The target is a carboxymuconolactone decarboxylase-like domain-containing protein from Actinomycetes.

Target sequence: MGADMAKTKNAEQSITGLAQGDPDILETLTRMTEGTLERSGLDEKTFMLVRIAALVASDAAPVSYLANLGIAAETGLNLDQVVGTMVAVAPVVGTARITSAASNMTRAGVLGEKLREADLASAR

Starting minibinder sequence: NVEDIVKVFKKLLKKGPPEELAGMTIEEIKEFVKEYGKDLDDESFYTVLIIFIQYVYLLRLIKQ

Predicted structure:
């Protein structure tokens, strides 16, 4: 009885800390991110396309696309590659998720701006 | 509010070039987000904070 209540209380406190931006929770999330590229064995562009596919599948909020598409542009990815990723996963995630992803990318204002700048910089 | 979150995040991204953003510590990030996000409700504020921390650390991964 006491051990079960302690586990429940710890879980509730962890959720509350995450919602409030508790520094220990933020540090833990940061450490989970560190090293993932290296441990994945993927090149930077592939790594970001996989992350974008996961955002589409999970129906991510506009700010998540803003952040991740910004990073994708820094790796040299262009809009065609992002759209191609959405096409590739469409049969798996379904049309509603693709439509929602496109809407959220549009709401974030990132669909062509950052990634198109990378294209122009590459002179292609 | 989704639009407010996006607006604040865009301001954070315009602070400087990626190499300067990638060098920020968690404490610097918290103060920076606090400055630009002071009018956000708590949930929106922590959303911006969490996502911007991830953004900075992803920048570090690709800039190494």

The structures and binding effects are all computed rather than measured, and they could be mistaken.

## Step 1: K30V and I62K

Binder K30, in helix 3, only grazes target P23, while I62, near the end of helix 4, sits against target E44, I71, E74 and T75. Compared with the starting sequence, the variant shows a large loss of predicted affinity, and no reliable binding mode emerges. Putting a charge against target I71 may be the problem, although the two substitutions cannot be separated. The starting design remains the parent sequence.

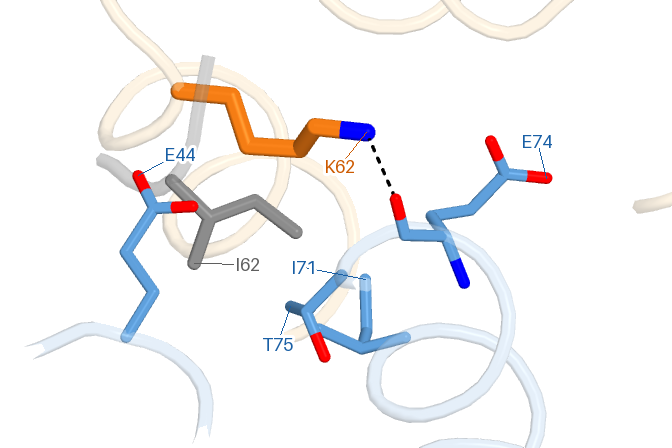
Binder I62K, with the old side chain in gray, the new one in orange, and target E44, I71, E74 and T75 in blue. These views use one predicted model apiece and draw its polar contacts as dashes; some don't hold up in repeat predictions, and the text doesn't count them.

## Step 2: V6F, K10R and I51L

In binder helix 1, V6 touches target A108, and K10 lies along target L66 and hydrogen-bonds to the A108 backbone. Binder I51, in helix 4, meets target V63. The modelled interaction is greatly weakened, with no dependable placement of the binder. Phenylalanine may be too bulky for the valine's space, but any of the three could contribute.

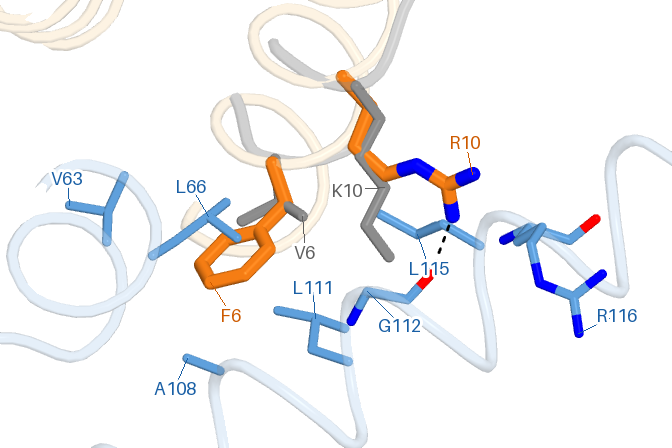
Binder V6F and K10R beside target residues including V63, L66 and A108.

## Step 3: F9G, Y46I and K63N

Binder F9 covers target V63, L66 and A67. Binder Y46 rests on target A19 through G21, hydrogen-bonding to the Q20 backbone, and binder K63 pairs with target E74. The predicted verdict is strongly detrimental, and the complex is left undefined. Three sets of contacts are at stake together, and glycine may also destabilize helix 1.

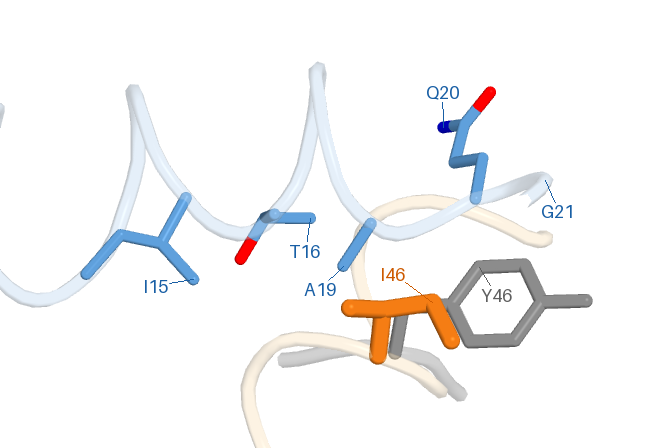
Binder Y46I with target I15, T16, A19, Q20 and G21.

## Step 4: I51E and Q54E

Both positions lie in binder helix 4, where I51 touches target V63 and Q54 has no consistent partner. Predicted affinity improves, and this variant becomes the parent sequence. Binder E51 keeps the V63 contact and adds a hydrogen bond to target S64, while binder E54 forms a salt bridge with target R51. Either new polar interaction could explain the gain, which comes despite binder V2 losing touch with target R107.

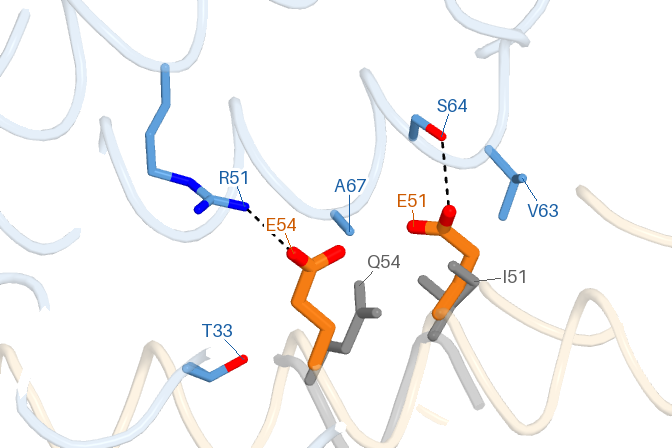
Binder I51E and Q54E with target T33, R51, V63, S64 and A67.

## Step 5: E51D, E54D and Y57F

This step shortens the binder glutamates that reach target S64 and R51, and removes the hydroxyl from binder Y57, which lies over target T30, T33 and E34. The variant shows much poorer predicted binding and has no trustworthy bound arrangement. Aspartate may offer less suitable reach, but an effect of the missing hydroxyl cannot be excluded.

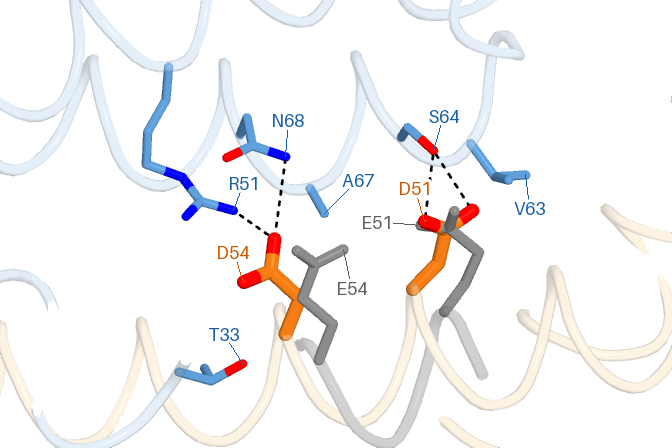
Binder E51D and E54D near target residues including R51, V63 and S64.

## Step 6: E54D and L59H

Binder E54 pairs with target R51, and binder L59 leans on target I71. Relative to the parent sequence, the variant loses predicted affinity. D54 keeps the salt bridge and hydrogen-bonds to target T33, and H59 still meets I71, but binder Y57 and L58 lose contact with T33. The shorter acid may shift the local packing, or histidine may suit the nonpolar I71 less well than leucine does.

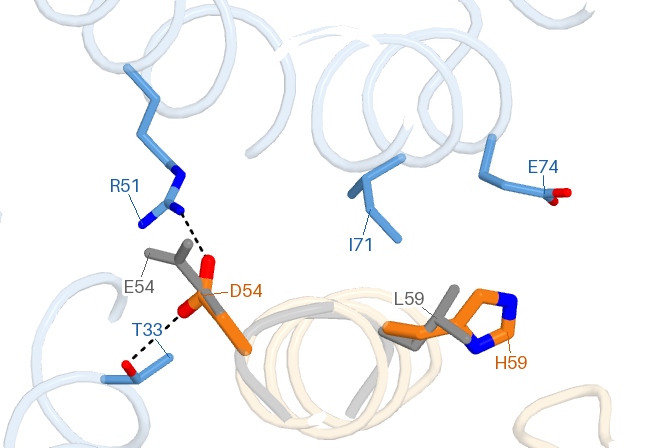
Binder E54D and L59H with target T33, R51, I71 and E74.

## Step 7: D42Q and E51M

Binder D42 is at the margin, brushing target I15, whereas E51 contacts target V63 and hydrogen-bonds to target S64. The computed interaction is weakened. M51 still touches both residues but loses the hydrogen bond, and Q42 only skims target T16. That missing bond is the likelier cause.

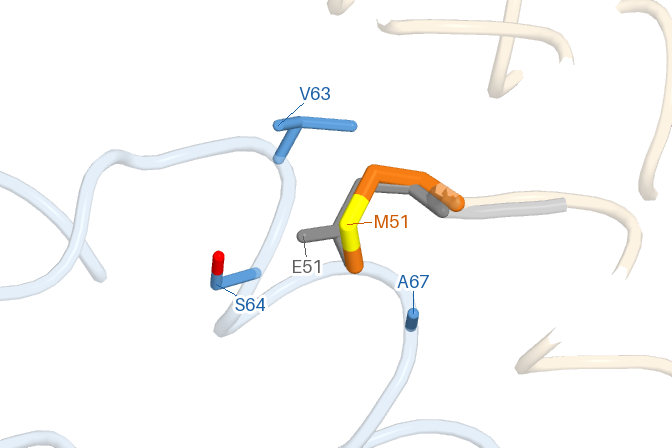
Binder E51M against target V63, S64 and A67.

## Step 8: K30S, I53W and L59W

Binder K30 lightly touches target Q20, G21 and L26, binder I53 just reaches target L26 and T30, and binder L59 contacts target I71. The combination is predicted to be detrimental. W53 settles on L26 and hydrogen-bonds to T30, and W59 stays on I71. However, binder P18 and I62 lose target E74, and binder L58 loses target T33, suggesting that the large rings displace existing packing.

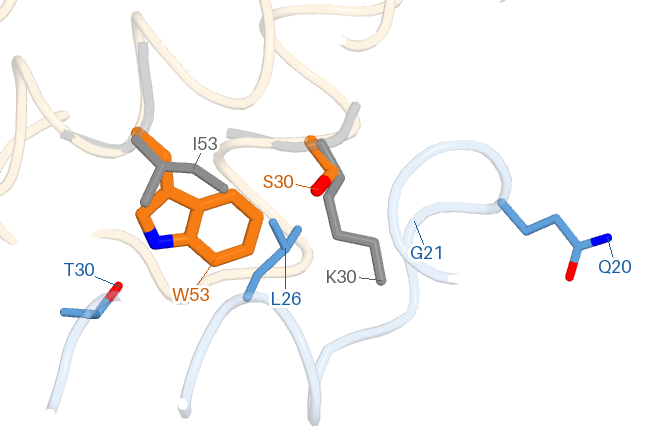
Binder I53W and K30S with target Q20, G21, L26 and T30.

## Step 9: F9I and Y55F

These binder aromatics share target A67, with F9 also covering target V63 and L66, and Y55 reaching target I71. Predicted affinity is sharply reduced, and no convincing complex forms. Isoleucine may be unable to replace the broad phenyl ring, or the tyrosine hydroxyl may matter in a way its contacts do not reveal.

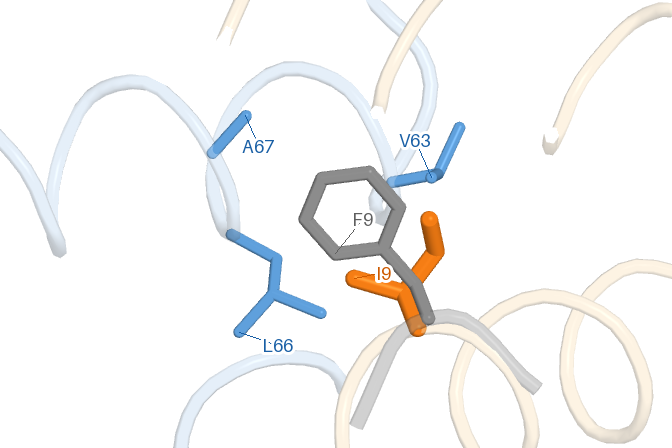
Binder F9I beside target V63, L66 and A67.

## Step 10: T47H

Binder T47, in helix 4, makes only glancing contact with target V63. The variant shows essentially unchanged predicted binding, so the parent sequence keeps threonine. Histidine does rest against V63, but extra contact from this position seems to add little.

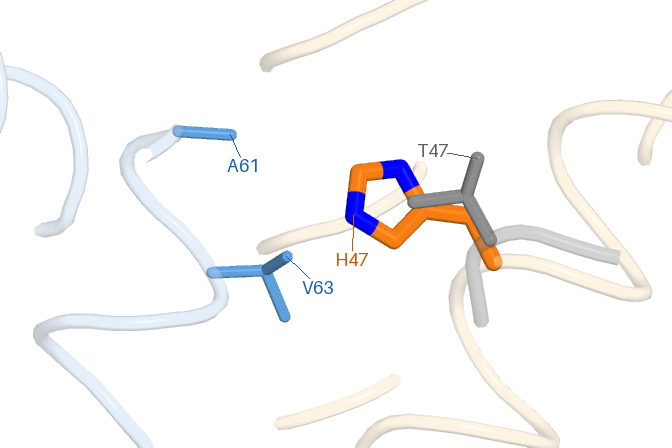
Binder T47H with target A61 and V63.

## Step 11: E3I, F9M and I53Y

Binder E3 forms a salt bridge with target R107, F9 covers target V63, L66 and A67, and I53 sits loosely by target L26 and T30. Against the parent sequence, this variant shows a loss of computed affinity. M9 retains the same partners and Y53 gains packing and a hydrogen bond to T30, but I3 has no lasting contact. Losing the salt bridge, the ring at position 9, or both may outweigh what tyrosine adds.

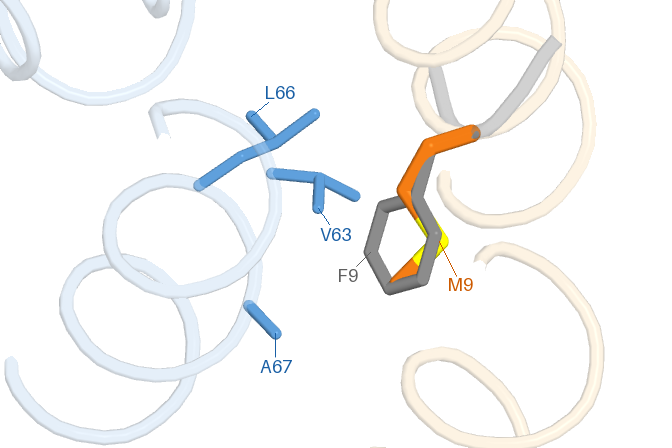
Binder F9M over target V63, L66 and A67.

## Step 12: E51D, Y57W and I62F

Along binder helix 4, E51 engages target V63 and S64, Y57 covers target T30, T33 and E34, and I62 fits among target E44, I71, E74 and T75. The predicted interaction is severely weakened, leaving no reliable structure to inspect. Crowding by the two larger side chains is plausible, as is an aspartate too short to reach S64.

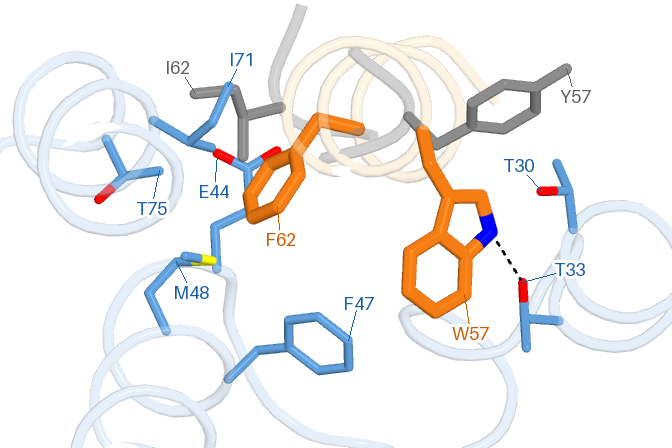
Binder I62F and Y57W among target residues including T30, T33, E44, I71 and T75.

## Step 13: I5E

Binder I5, in helix 1, lies against target V63. The substitution is predicted to be inconsequential and is not carried forward. E5 scarcely reaches V63 and binder E51 loses its contact there, while binder V6 picks up target P62. The isoleucine contact thus appears dispensable, or easily compensated.

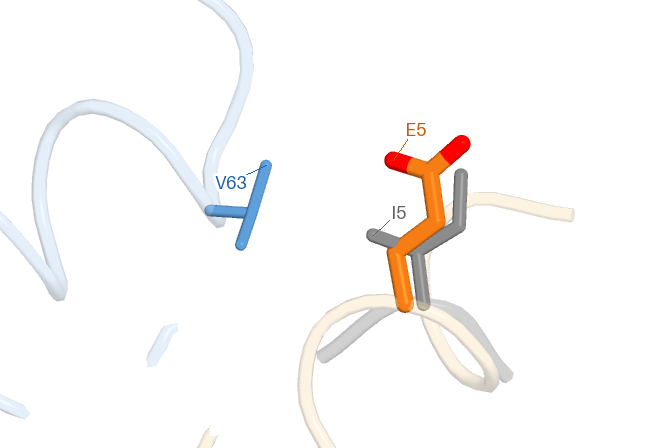
Binder I5E next to target V63.

## Step 14: V2D, L61M and K63R

Binder V2 touches target P62, L61 sits against target T33, L37 and F47, and K63 pairs with target E74. Expected affinity improves, and all three substitutions enter the parent sequence. D2 adds a salt bridge to target R107, and M61 extends the leucine's contacts to target E34 and G35, while R63 gives up the E74 pairing. The gain probably comes from position 2 or 61, though neither is tested alone.

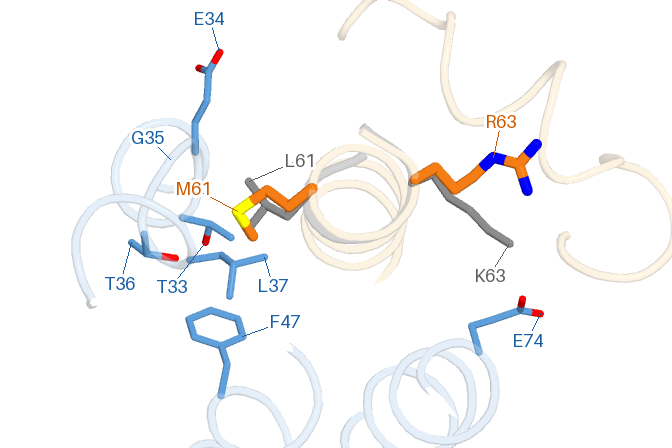
Binder L61M and K63R with target residues including T33, E34, L37, F47 and E74.

## Step 15: D2W and Y55I

Binder D2 contacts target P62 and pairs with target R107, while binder Y55 spans target A67 and I71. The variant shows far poorer modelled binding. Both replacements keep those neighbours, but the salt bridge disappears, binder V6 loses target P62 and V63, and binder I50 loses target L26. The lost charge could be responsible, as could a beta-branched isoleucine filling the tyrosine's space poorly.

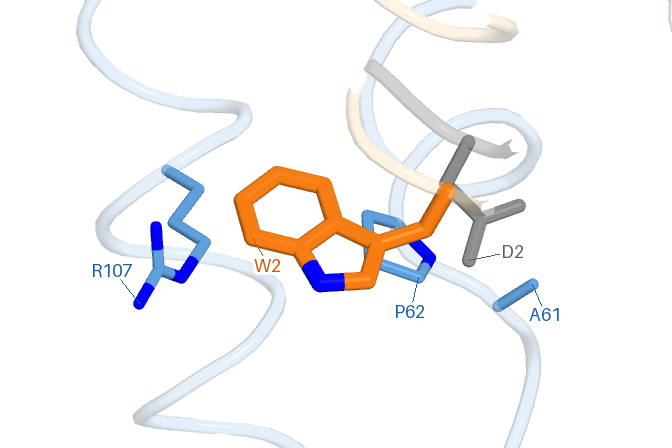
Binder D2W with target A61, P62 and R107.

## Step 16: Y57T

Binder Y57 now lies on target T30 and E34. Compared with the parent sequence, the binder carrying Y57T gains predicted affinity, and the substitution is kept. Threonine retains both contacts and adds target T33, which binder E54 also comes to touch. The smaller side chain may let helix 4 seat more closely, which would fit the poor results of the variants containing phenylalanine or tryptophan here.

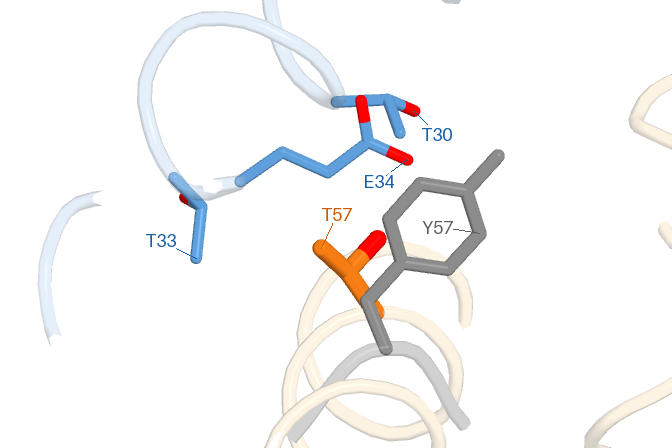
Binder Y57T against target T30, T33 and E34.

## Step 17: K30D and L49F

In the current parent sequence, binder K30 hydrogen-bonds to the backbone of target Q20, and both it and binder L49 touch target L26. The modelled interaction is weakened. F49 stays on L26, but D30 disengages from the target. Aspartate is short and cannot donate a hydrogen bond as lysine does, which offers a likely explanation.

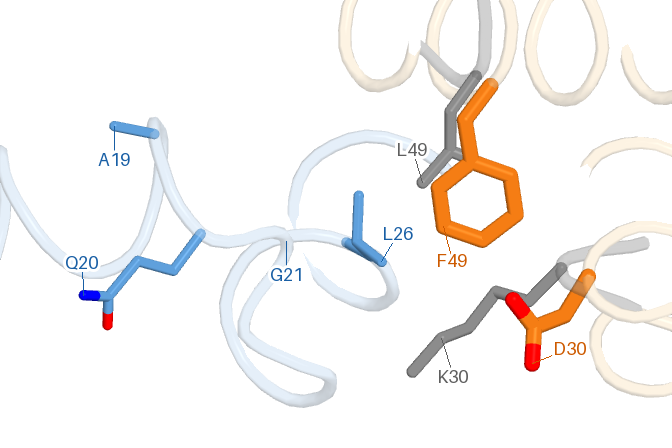
Binder K30D and L49F with target A19, Q20, G21 and L26.

## Step 18: I5T, K30T and E51R

Binder I5 touches target V63, K30 engages target Q20 and L26, and E51 contacts target V63, S64 and A67. Computed affinity is reduced. T5 keeps its contact, but T30 loses the hydrogen bond to Q20, and the binder's new arginine loses the one to S64. Binder E54 also trades its hydrogen bond to target T33 for one to target N68. Since position 5 tolerates glutamate, the other two substitutions are the stronger suspects.

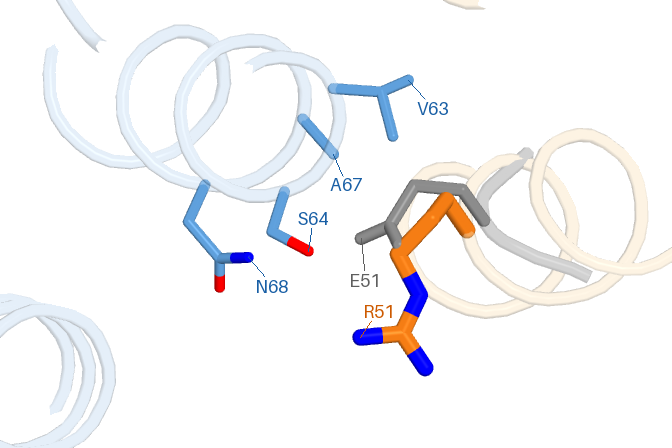
Binder E51R with target V63, S64, A67 and N68.

## Step 19: F9Q

Binder F9, over target V63, L66 and A67, is here replaced on its own. The predicted effect is strongly detrimental. Glutamine hydrogen-bonds to the V63 backbone and still touches V63 and L66, but both it and binder E51 lose A67. A polar bond apparently cannot replace an aromatic ring on this nonpolar patch, consistent with the losses whenever F9 is changed.

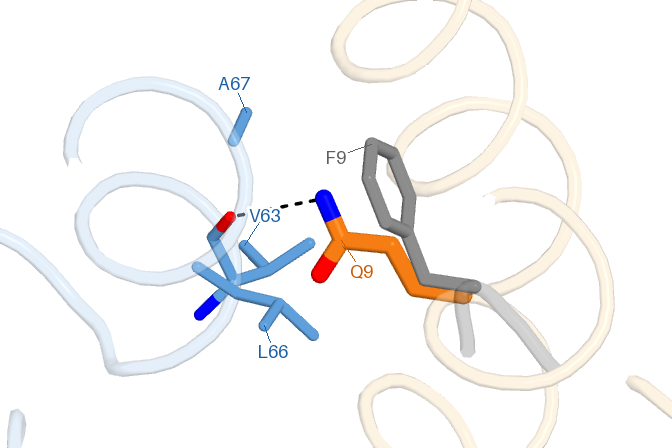
Binder F9Q beside target V63, L66 and A67.

## The resulting design

The best design comes from step 16 and carries V2D, I51E, Q54E, Y57T, L61M and K63R. It is predicted to bind far better than the start, with a confidently modelled interface.

Final sequence: NDEDIVKVFKKLLKKGPPEELAGMTIEEIKEFVKEYGKDLDDESFYTVLIEFIEYVTLLRMIRQ

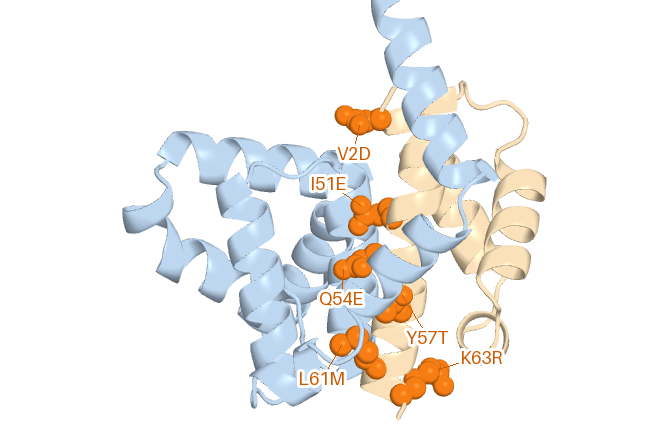
The final complex, with the target in pale blue, the binder in pale orange, and side chains that differ from the start as orange spheres.

## What this target wants

The predictions favor nonpolar packing from binder helices 1 and 4, supported by well-placed polar groups. The clearest cases are phenylalanine at binder position 9, covering target V63, L66 and A67, and the small threonine at 57, against target T30, T33 and E34. Binder Y55, L58, L59 and I62 surround target I71, and binder M61 meets target L37 and F47.

The favored polar groups, inferred from combined substitutions, are glutamates at binder 51 and 54, reaching target S64 and R51 respectively, and lysines at binder 10 and 30, bonding to the target backbone. An acid near target R107 may help, although binder D2's salt bridge does not persist in the final model. Binder positions 5 and 47 tolerate the single changes tried.

The predictions argue against replacing F9 and, less directly, against altering Y55, shortening the two glutamates, or putting charge or extra bulk at binder position 62. A new contact is worth having only if the surrounding packing survives it.